Mutations in a minibinder against a PilZ domain-containing protein

The target was a PilZ domain-containing protein from Myxococcota, or possibly one domain of it.

Target sequence: MTSPLSKDTPIARSLARSRGKGSALSTGSNASTGRRVHERFERRLKVIVHHDGRQIETITRNISLGGMYLVANECLPYGAKVELEIYLPALKEDVKVAAIVRWEKPDGMGVQFGSLRAREVWAFNQLFKSAVGE

Starting binder sequence: SNMSPEQLDHAYNKRLMRAFMRVKAKKGKSPKDVQAFKNAAQDYLNFLNKNRETYPFADAGYDFLDDIEEDFLAIQ

Co-folded model of the target and the binder:
């Protein structure tokens, strides 16, 4: 069962309602969330990032249908094309998903998926459902 | 500018991360650094909003903004 409340709530629309400069970002507890097309779920999955014949072991901080925040001590440059090796519990198999690095932080990187197959979308949604009840 | 949307995206998110690191280094106690962060975040948001319908990687930019703004709020 999915949560009745999405993390991609109208909060982002309220942030855009009146102010275009700094003030919307300075509103304290308003995280300016909801601009995301896809809800992000806090899940910890092991992901092996394949790039130029090398492998980087990472752990996700959060996951969406559009991409992942990968925690790693070795980050790849923006624009790097990678293949993500992910075990999806609902499929009981490892899948390989194409992605591109879109941002970097000292502790990791954000990647955006290229295309997900329907069975992968379904499997991710099963993963997201299992934690929403908490 | 002759920069592609992807090159502009990279420049904006680098500027924003650097501005955040300056705020973090002084634990949010430099008003100038805080303002520079807010300006960088707004400039990136404006770029993403302007290109939302045509730039396929805009969602990753919004994710980055949300994440780094949460980190910024946690410094307070």

Binding was never measured; all structures and outcomes described here are computational predictions.

Design 1. The predicted outcome of N13Q for engagement of the target was an improvement. In binder helix 1, glutamine kept asparagine's contact with target Y78 and its hydrogen bond to the target R102 backbone, and also reached target W103 as the pose shifted. The extra length probably helped, and N13Q was carried forward.

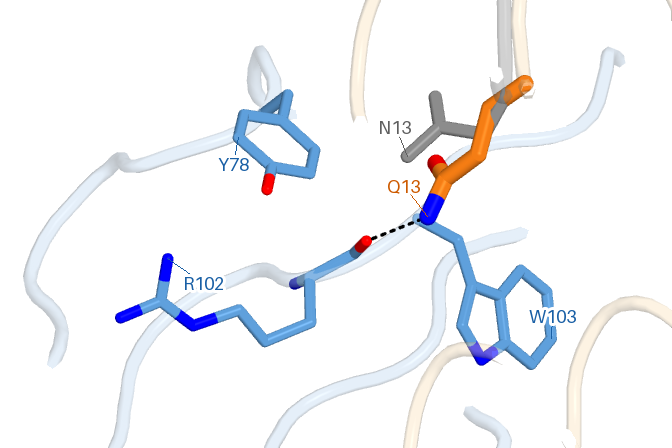
N13Q with target Y78, R102 and W103, showing the old side chain in gray, the new in orange and target residues in blue. Only one of the repeated predictions is pictured each time, with dashes for its possible hydrogen bonds; the discussion ignores those that don't recur across predictions.

Design 2. As for Q13G+L65R, the binder ended up with far worse predicted binding than the running best, and could not be placed reliably. Glycine removed the side chain that had engaged target Y78, R102 and W103, while arginine put a positive charge in helix 3 where leucine had lain against target R35. Either could have been responsible.

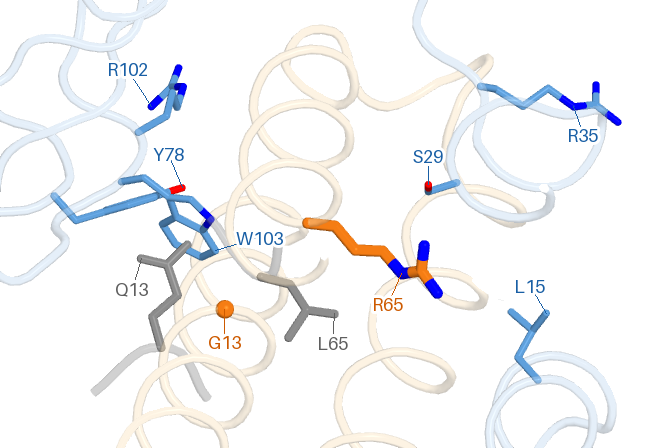
Q13G+L65R with target R35, Y78, R102 and W103.

Design 3. The modelled grip of the D63E variant loosened. In helix 3, aspartate had formed salt bridges with target R36 and R40, whereas glutamate kept only the former. Since the charge was unchanged, the shorter side chain apparently fitted these arginines better.

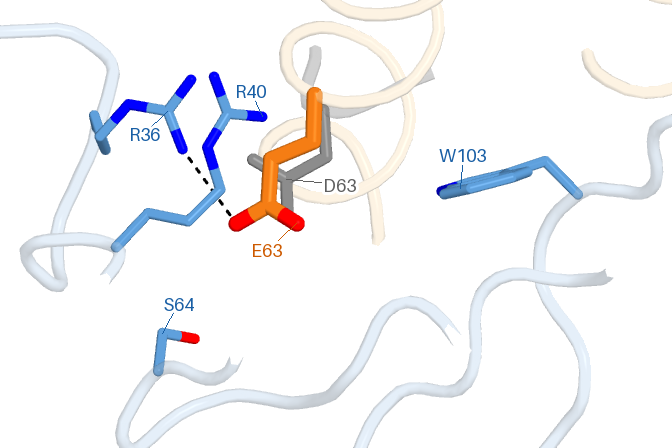
D63E with target R36 and R40.

Design 4. The computed result of Q13E+F57Y was a loss of engagement. Binder E13 still touched target Y78 but lost target W103 and the hydrogen bond to the target R102 backbone, plausibly because a carboxylate cannot donate one. In helix 3, tyrosine retained phenylalanine's contact with target R102 but not with Q112. The two effects were not separated.

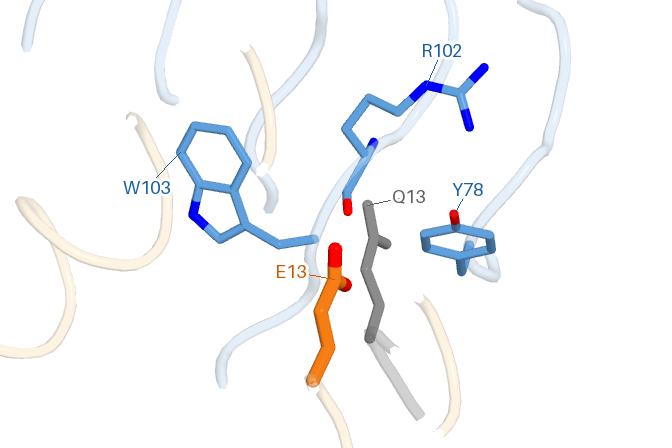
Q13E with target Y78, R102 and W103.

Design 5. With Q13Y+E69L, the binder was predicted to bind far worse, and no dependable pose emerged. Binder E69, in helix 3, had only grazed target I11, L15 and R35. Replacing the well-connected glutamine with a bulky ring seemed the likelier cause, although neither mutation was tested alone.

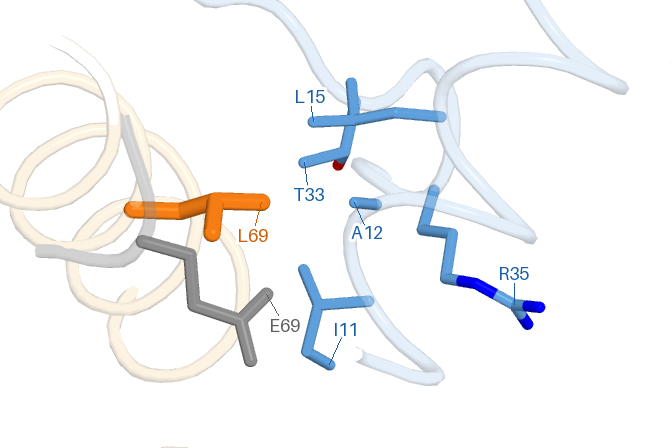
E69L with target I11, L15 and R35.

Design 6. The predicted hold of the F37K variant loosened sharply, leaving its position on the target uncertain. Binder F37, in helix 2, had made no consistent target contact, so lost contacts did not explain this. Lysine may have disturbed the binder's own hydrophobic packing.

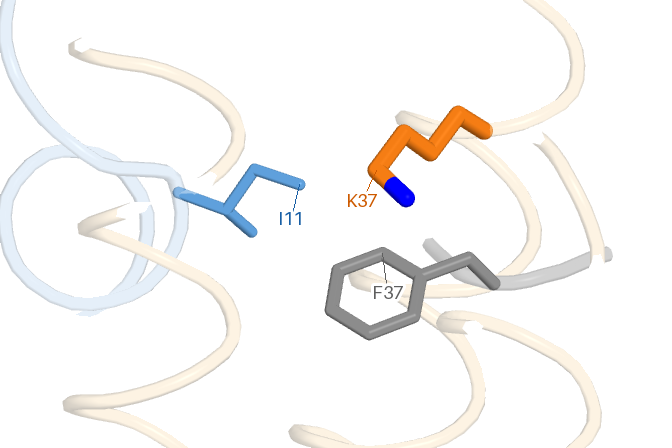
F37K with target I11, the variant superimposed on the earlier design's pose.

Design 7. The outcome of F64W+D66Y was a large loss of modelled engagement. In helix 3, tryptophan kept phenylalanine's contact with target W103 but not with K105. Tyrosine gave up aspartate's salt bridges to target R35 and R36 and lay against target L15 in a shifted pose. Lost charge pairing, added bulk or both may have been costly.

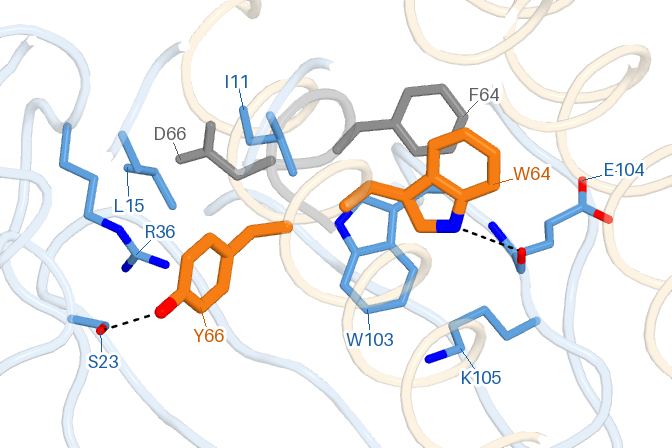
F64W+D66Y with target L15, R36, W103 and K105.

Design 8. As for P56D+A60F, the binder ended up with better predicted binding. In helix 3, aspartate hydrogen-bonded to target Q112, which proline had only brushed. Alanine had touched just target R102, whereas phenylalanine also reached target R40, G66, G67, V111 and Q112. The new bond or the fuller packing may have outweighed losses elsewhere, including the hydrogen bond from binder Y55 to target Y78. Both mutations joined the running best.

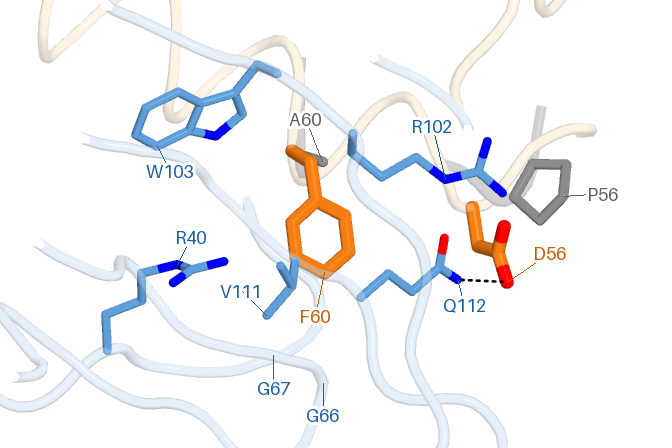
P56D+A60F with target R40, G66, G67, R102, V111 and Q112.

Design 9. The computed grip of the D66E variant neither tightened nor loosened appreciably. Glutamate lost aspartate's salt bridge to target R36 and only skimmed target S29, but a new bridge from binder E70 to target R17 may have compensated. The mutation was not kept.

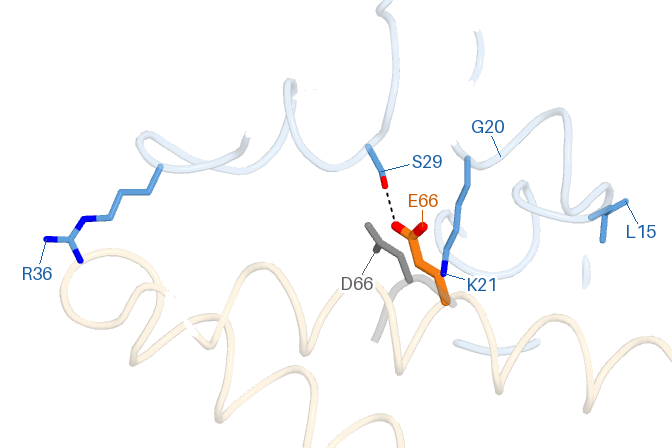
D66E with target S29 and R36.

Design 10. The predicted effect of L45E+L73E on engagement was a loss. Binder position 45, in helix 2, had no persistent target contact before or after, and position 73, in helix 3, lost its faint contact with target I11 and L15. These small changes did not readily explain the result.

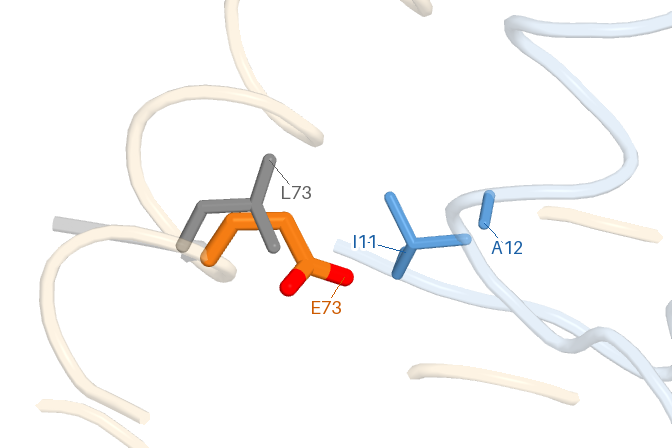
L73E with target I11 and A12, the old binder superimposed on the new pose.

Design 11. With L45E alone, the binder was again predicted to bind worse than the running best. Glutamate formed a salt bridge with target R35, whereas leucine had lacked a steady partner on the target. The contacts did not account for the loss; leucine may have supported the binder's helical fold.

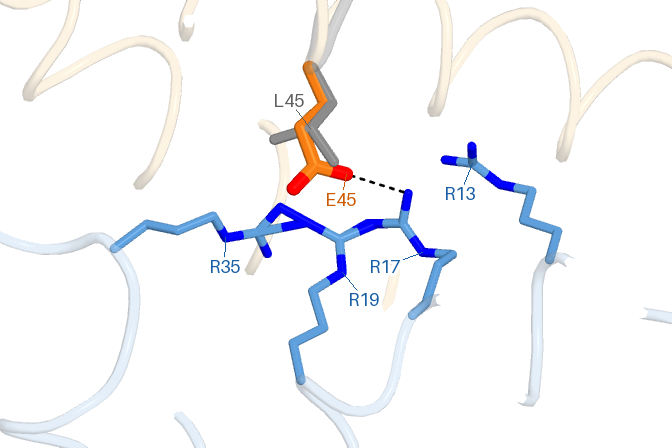
L45E with target R13, R17, R19 and R35, the old binder superimposed on the new pose.

Design 12. The modelled grip of the L45E+N46D variant weakened. Binder E45 again paired with target R35, while its helix 2 neighbor made no lasting target contact as either asparagine or aspartate. L45E alone could have accounted for the decline.

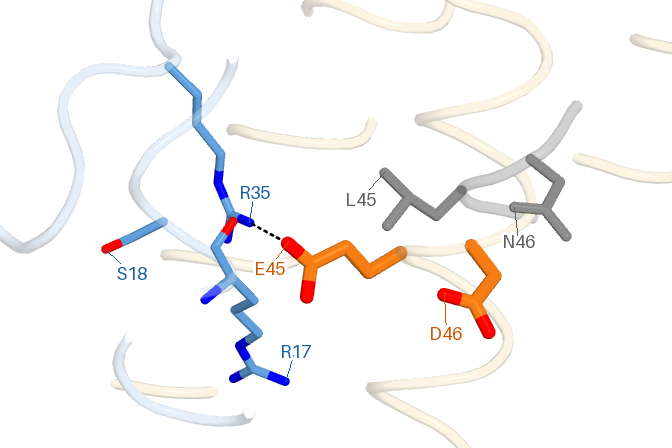
L45E+N46D with target R17, S18 and R35.

Design 13. The outcome of R52L was a large loss of predicted engagement. In helix 2, arginine had made only glancing contact with target R35, and leucine packed against it in an altered pose. That did not explain the drop, though arginine's charge or hydrogen bonding may have helped to position the binder.

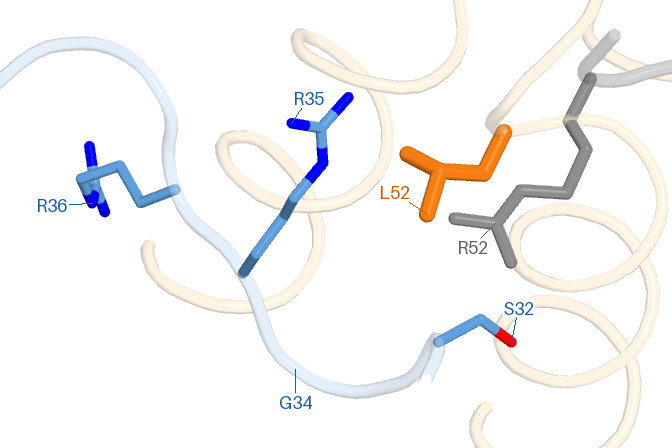
R52L with target G34, R35 and R36.

Design 14. As for L45E+D71E, computed binding ended up worse. Binder E45 bridged to target R35 once more, and position 71, in helix 3, kept its salt bridge with target K105, although binder D67 no longer rested on target Y69. The result resembled that of L45E alone and said little about D71E.

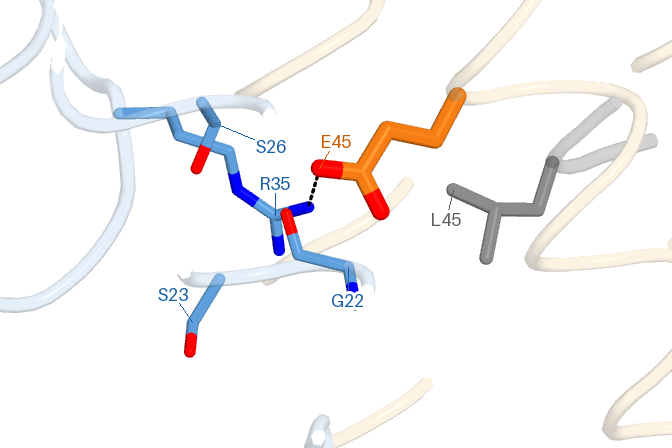
L45E with target S23, S26 and R35.

Design 15. The predicted grip of the N49D+E69Q variant tightened. In helix 2, aspartate formed a salt bridge with target R35, where asparagine had made no stable contact. Binder position 69 exchanged packing against target I11 for a hydrogen bond to the target A12 backbone. As the pose moved, binder L45 settled against target R35 and binder D59 bonded to the target H38 backbone. Closer engagement of these loops probably helped, and both mutations were carried forward without either earning separate credit.

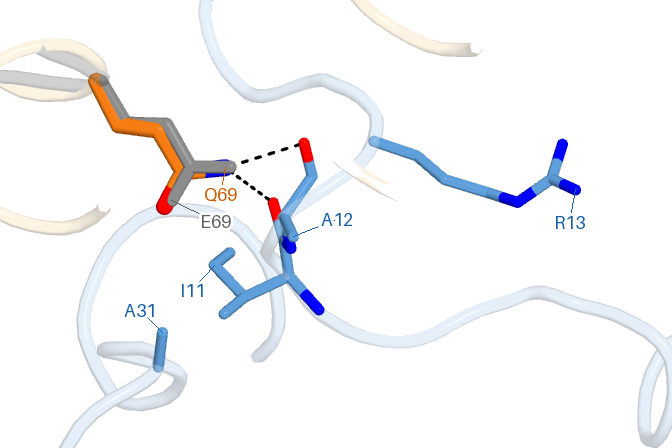
E69Q with target I11 and A12, the old binder superimposed on the new pose.

Design 16. The computed consequence of Q13M+R52Y was a large loss of engagement, with no trustworthy pose. In the running best, binder Q13 and R52 had hydrogen-bonded to the backbone of target R102 and R35, respectively. Methionine lacks a side-chain donor and tyrosine differs from arginine in shape and charge, so either anchor may have failed.

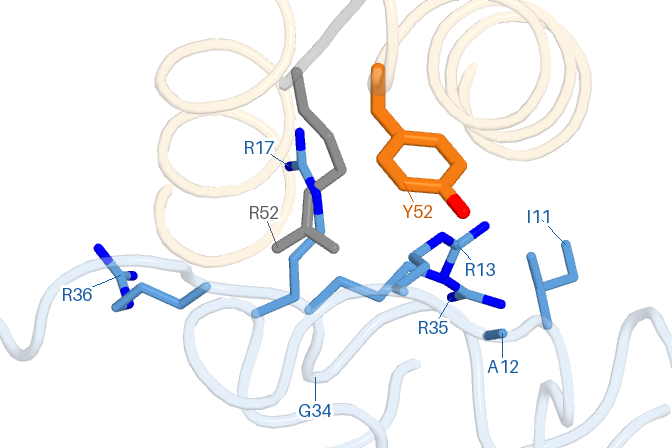
R52Y with target G34, R35 and R36.

Design 17. With F60A+Y62E, the binder was predicted to bind about as well as before. Alanine kept contact with target R102 and Q112 but lost G66, G67 and V111. Also in helix 3, glutamate gave up tyrosine's contacts with target A31 and S32 but gained a salt bridge to target R35. That bridge may have offset the lost packing, or the rings may have mattered less than their contacts suggested. Neither mutation was kept.

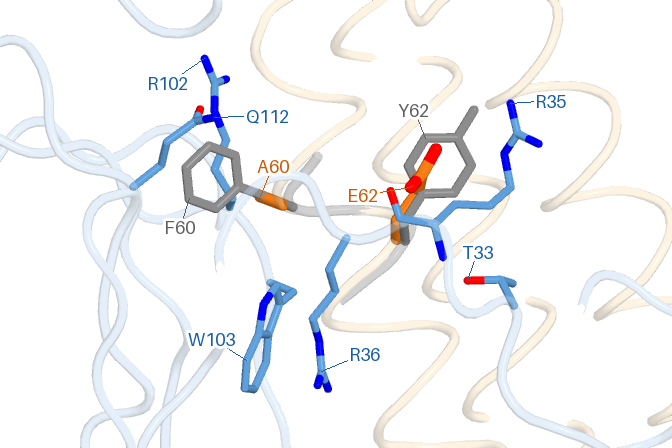
F60A+Y62E with target R35, R102 and Q112, the old binder superimposed on the new pose.

The best overall was design 15, carrying N13Q+N49D+P56D+A60F+E69Q. It was predicted to bind far better than the starting binder, with a confidently modelled interface.

Final sequence: SNMSPEQLDHAYQKRLMRAFMRVKAKKGKSPKDVQAFKNAAQDYLNFLDKNRETYDFADFGYDFLDDIQEDFLAIQ

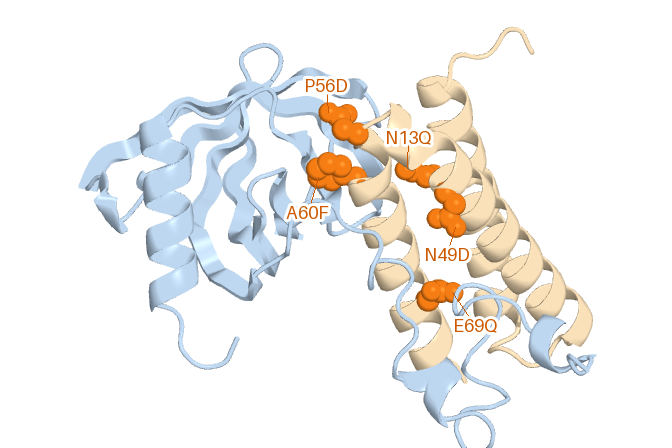
The final complex, with the target in pale blue, the binder in pale orange and side chains that differ from the start as orange spheres.

The predictions favored a binder that met this target's basic residues with well-placed acids and anchored itself to exposed backbone. In helix 1, binder E6, D9 and H10 gathered around target Y78, and position 13 did best as glutamine, an amide able to bond to the target R102 backbone while reaching W103. In helix 2, binder L45, D49 and R52 converged on target R35. In helix 3, the short acid D63 suited target R36 and R40, while binder D67, E70 and D71 paired with target R61 or K105. The binder's aromatic F57, F60 and F64 covered the strand surface around target R102 and W103, and its polar D56 and Q69 bonded to target Q112 and A12. The benefits of P56D+A60F and N49D+E69Q were seen only as pairs; binder position 66 accepted either acid, and F60 was dispensable alongside Y62E.

The predictions disfavored lengthening binder D63, placing lysine at 37 or glutamate at 45, and putting leucine at 52. Every combination that replaced binder Q13 also fared worse, as did larger aromatic residues at 64 and 66 together. A new salt bridge did not ensure better predicted binding, and residues with little target contact were not necessarily free to change.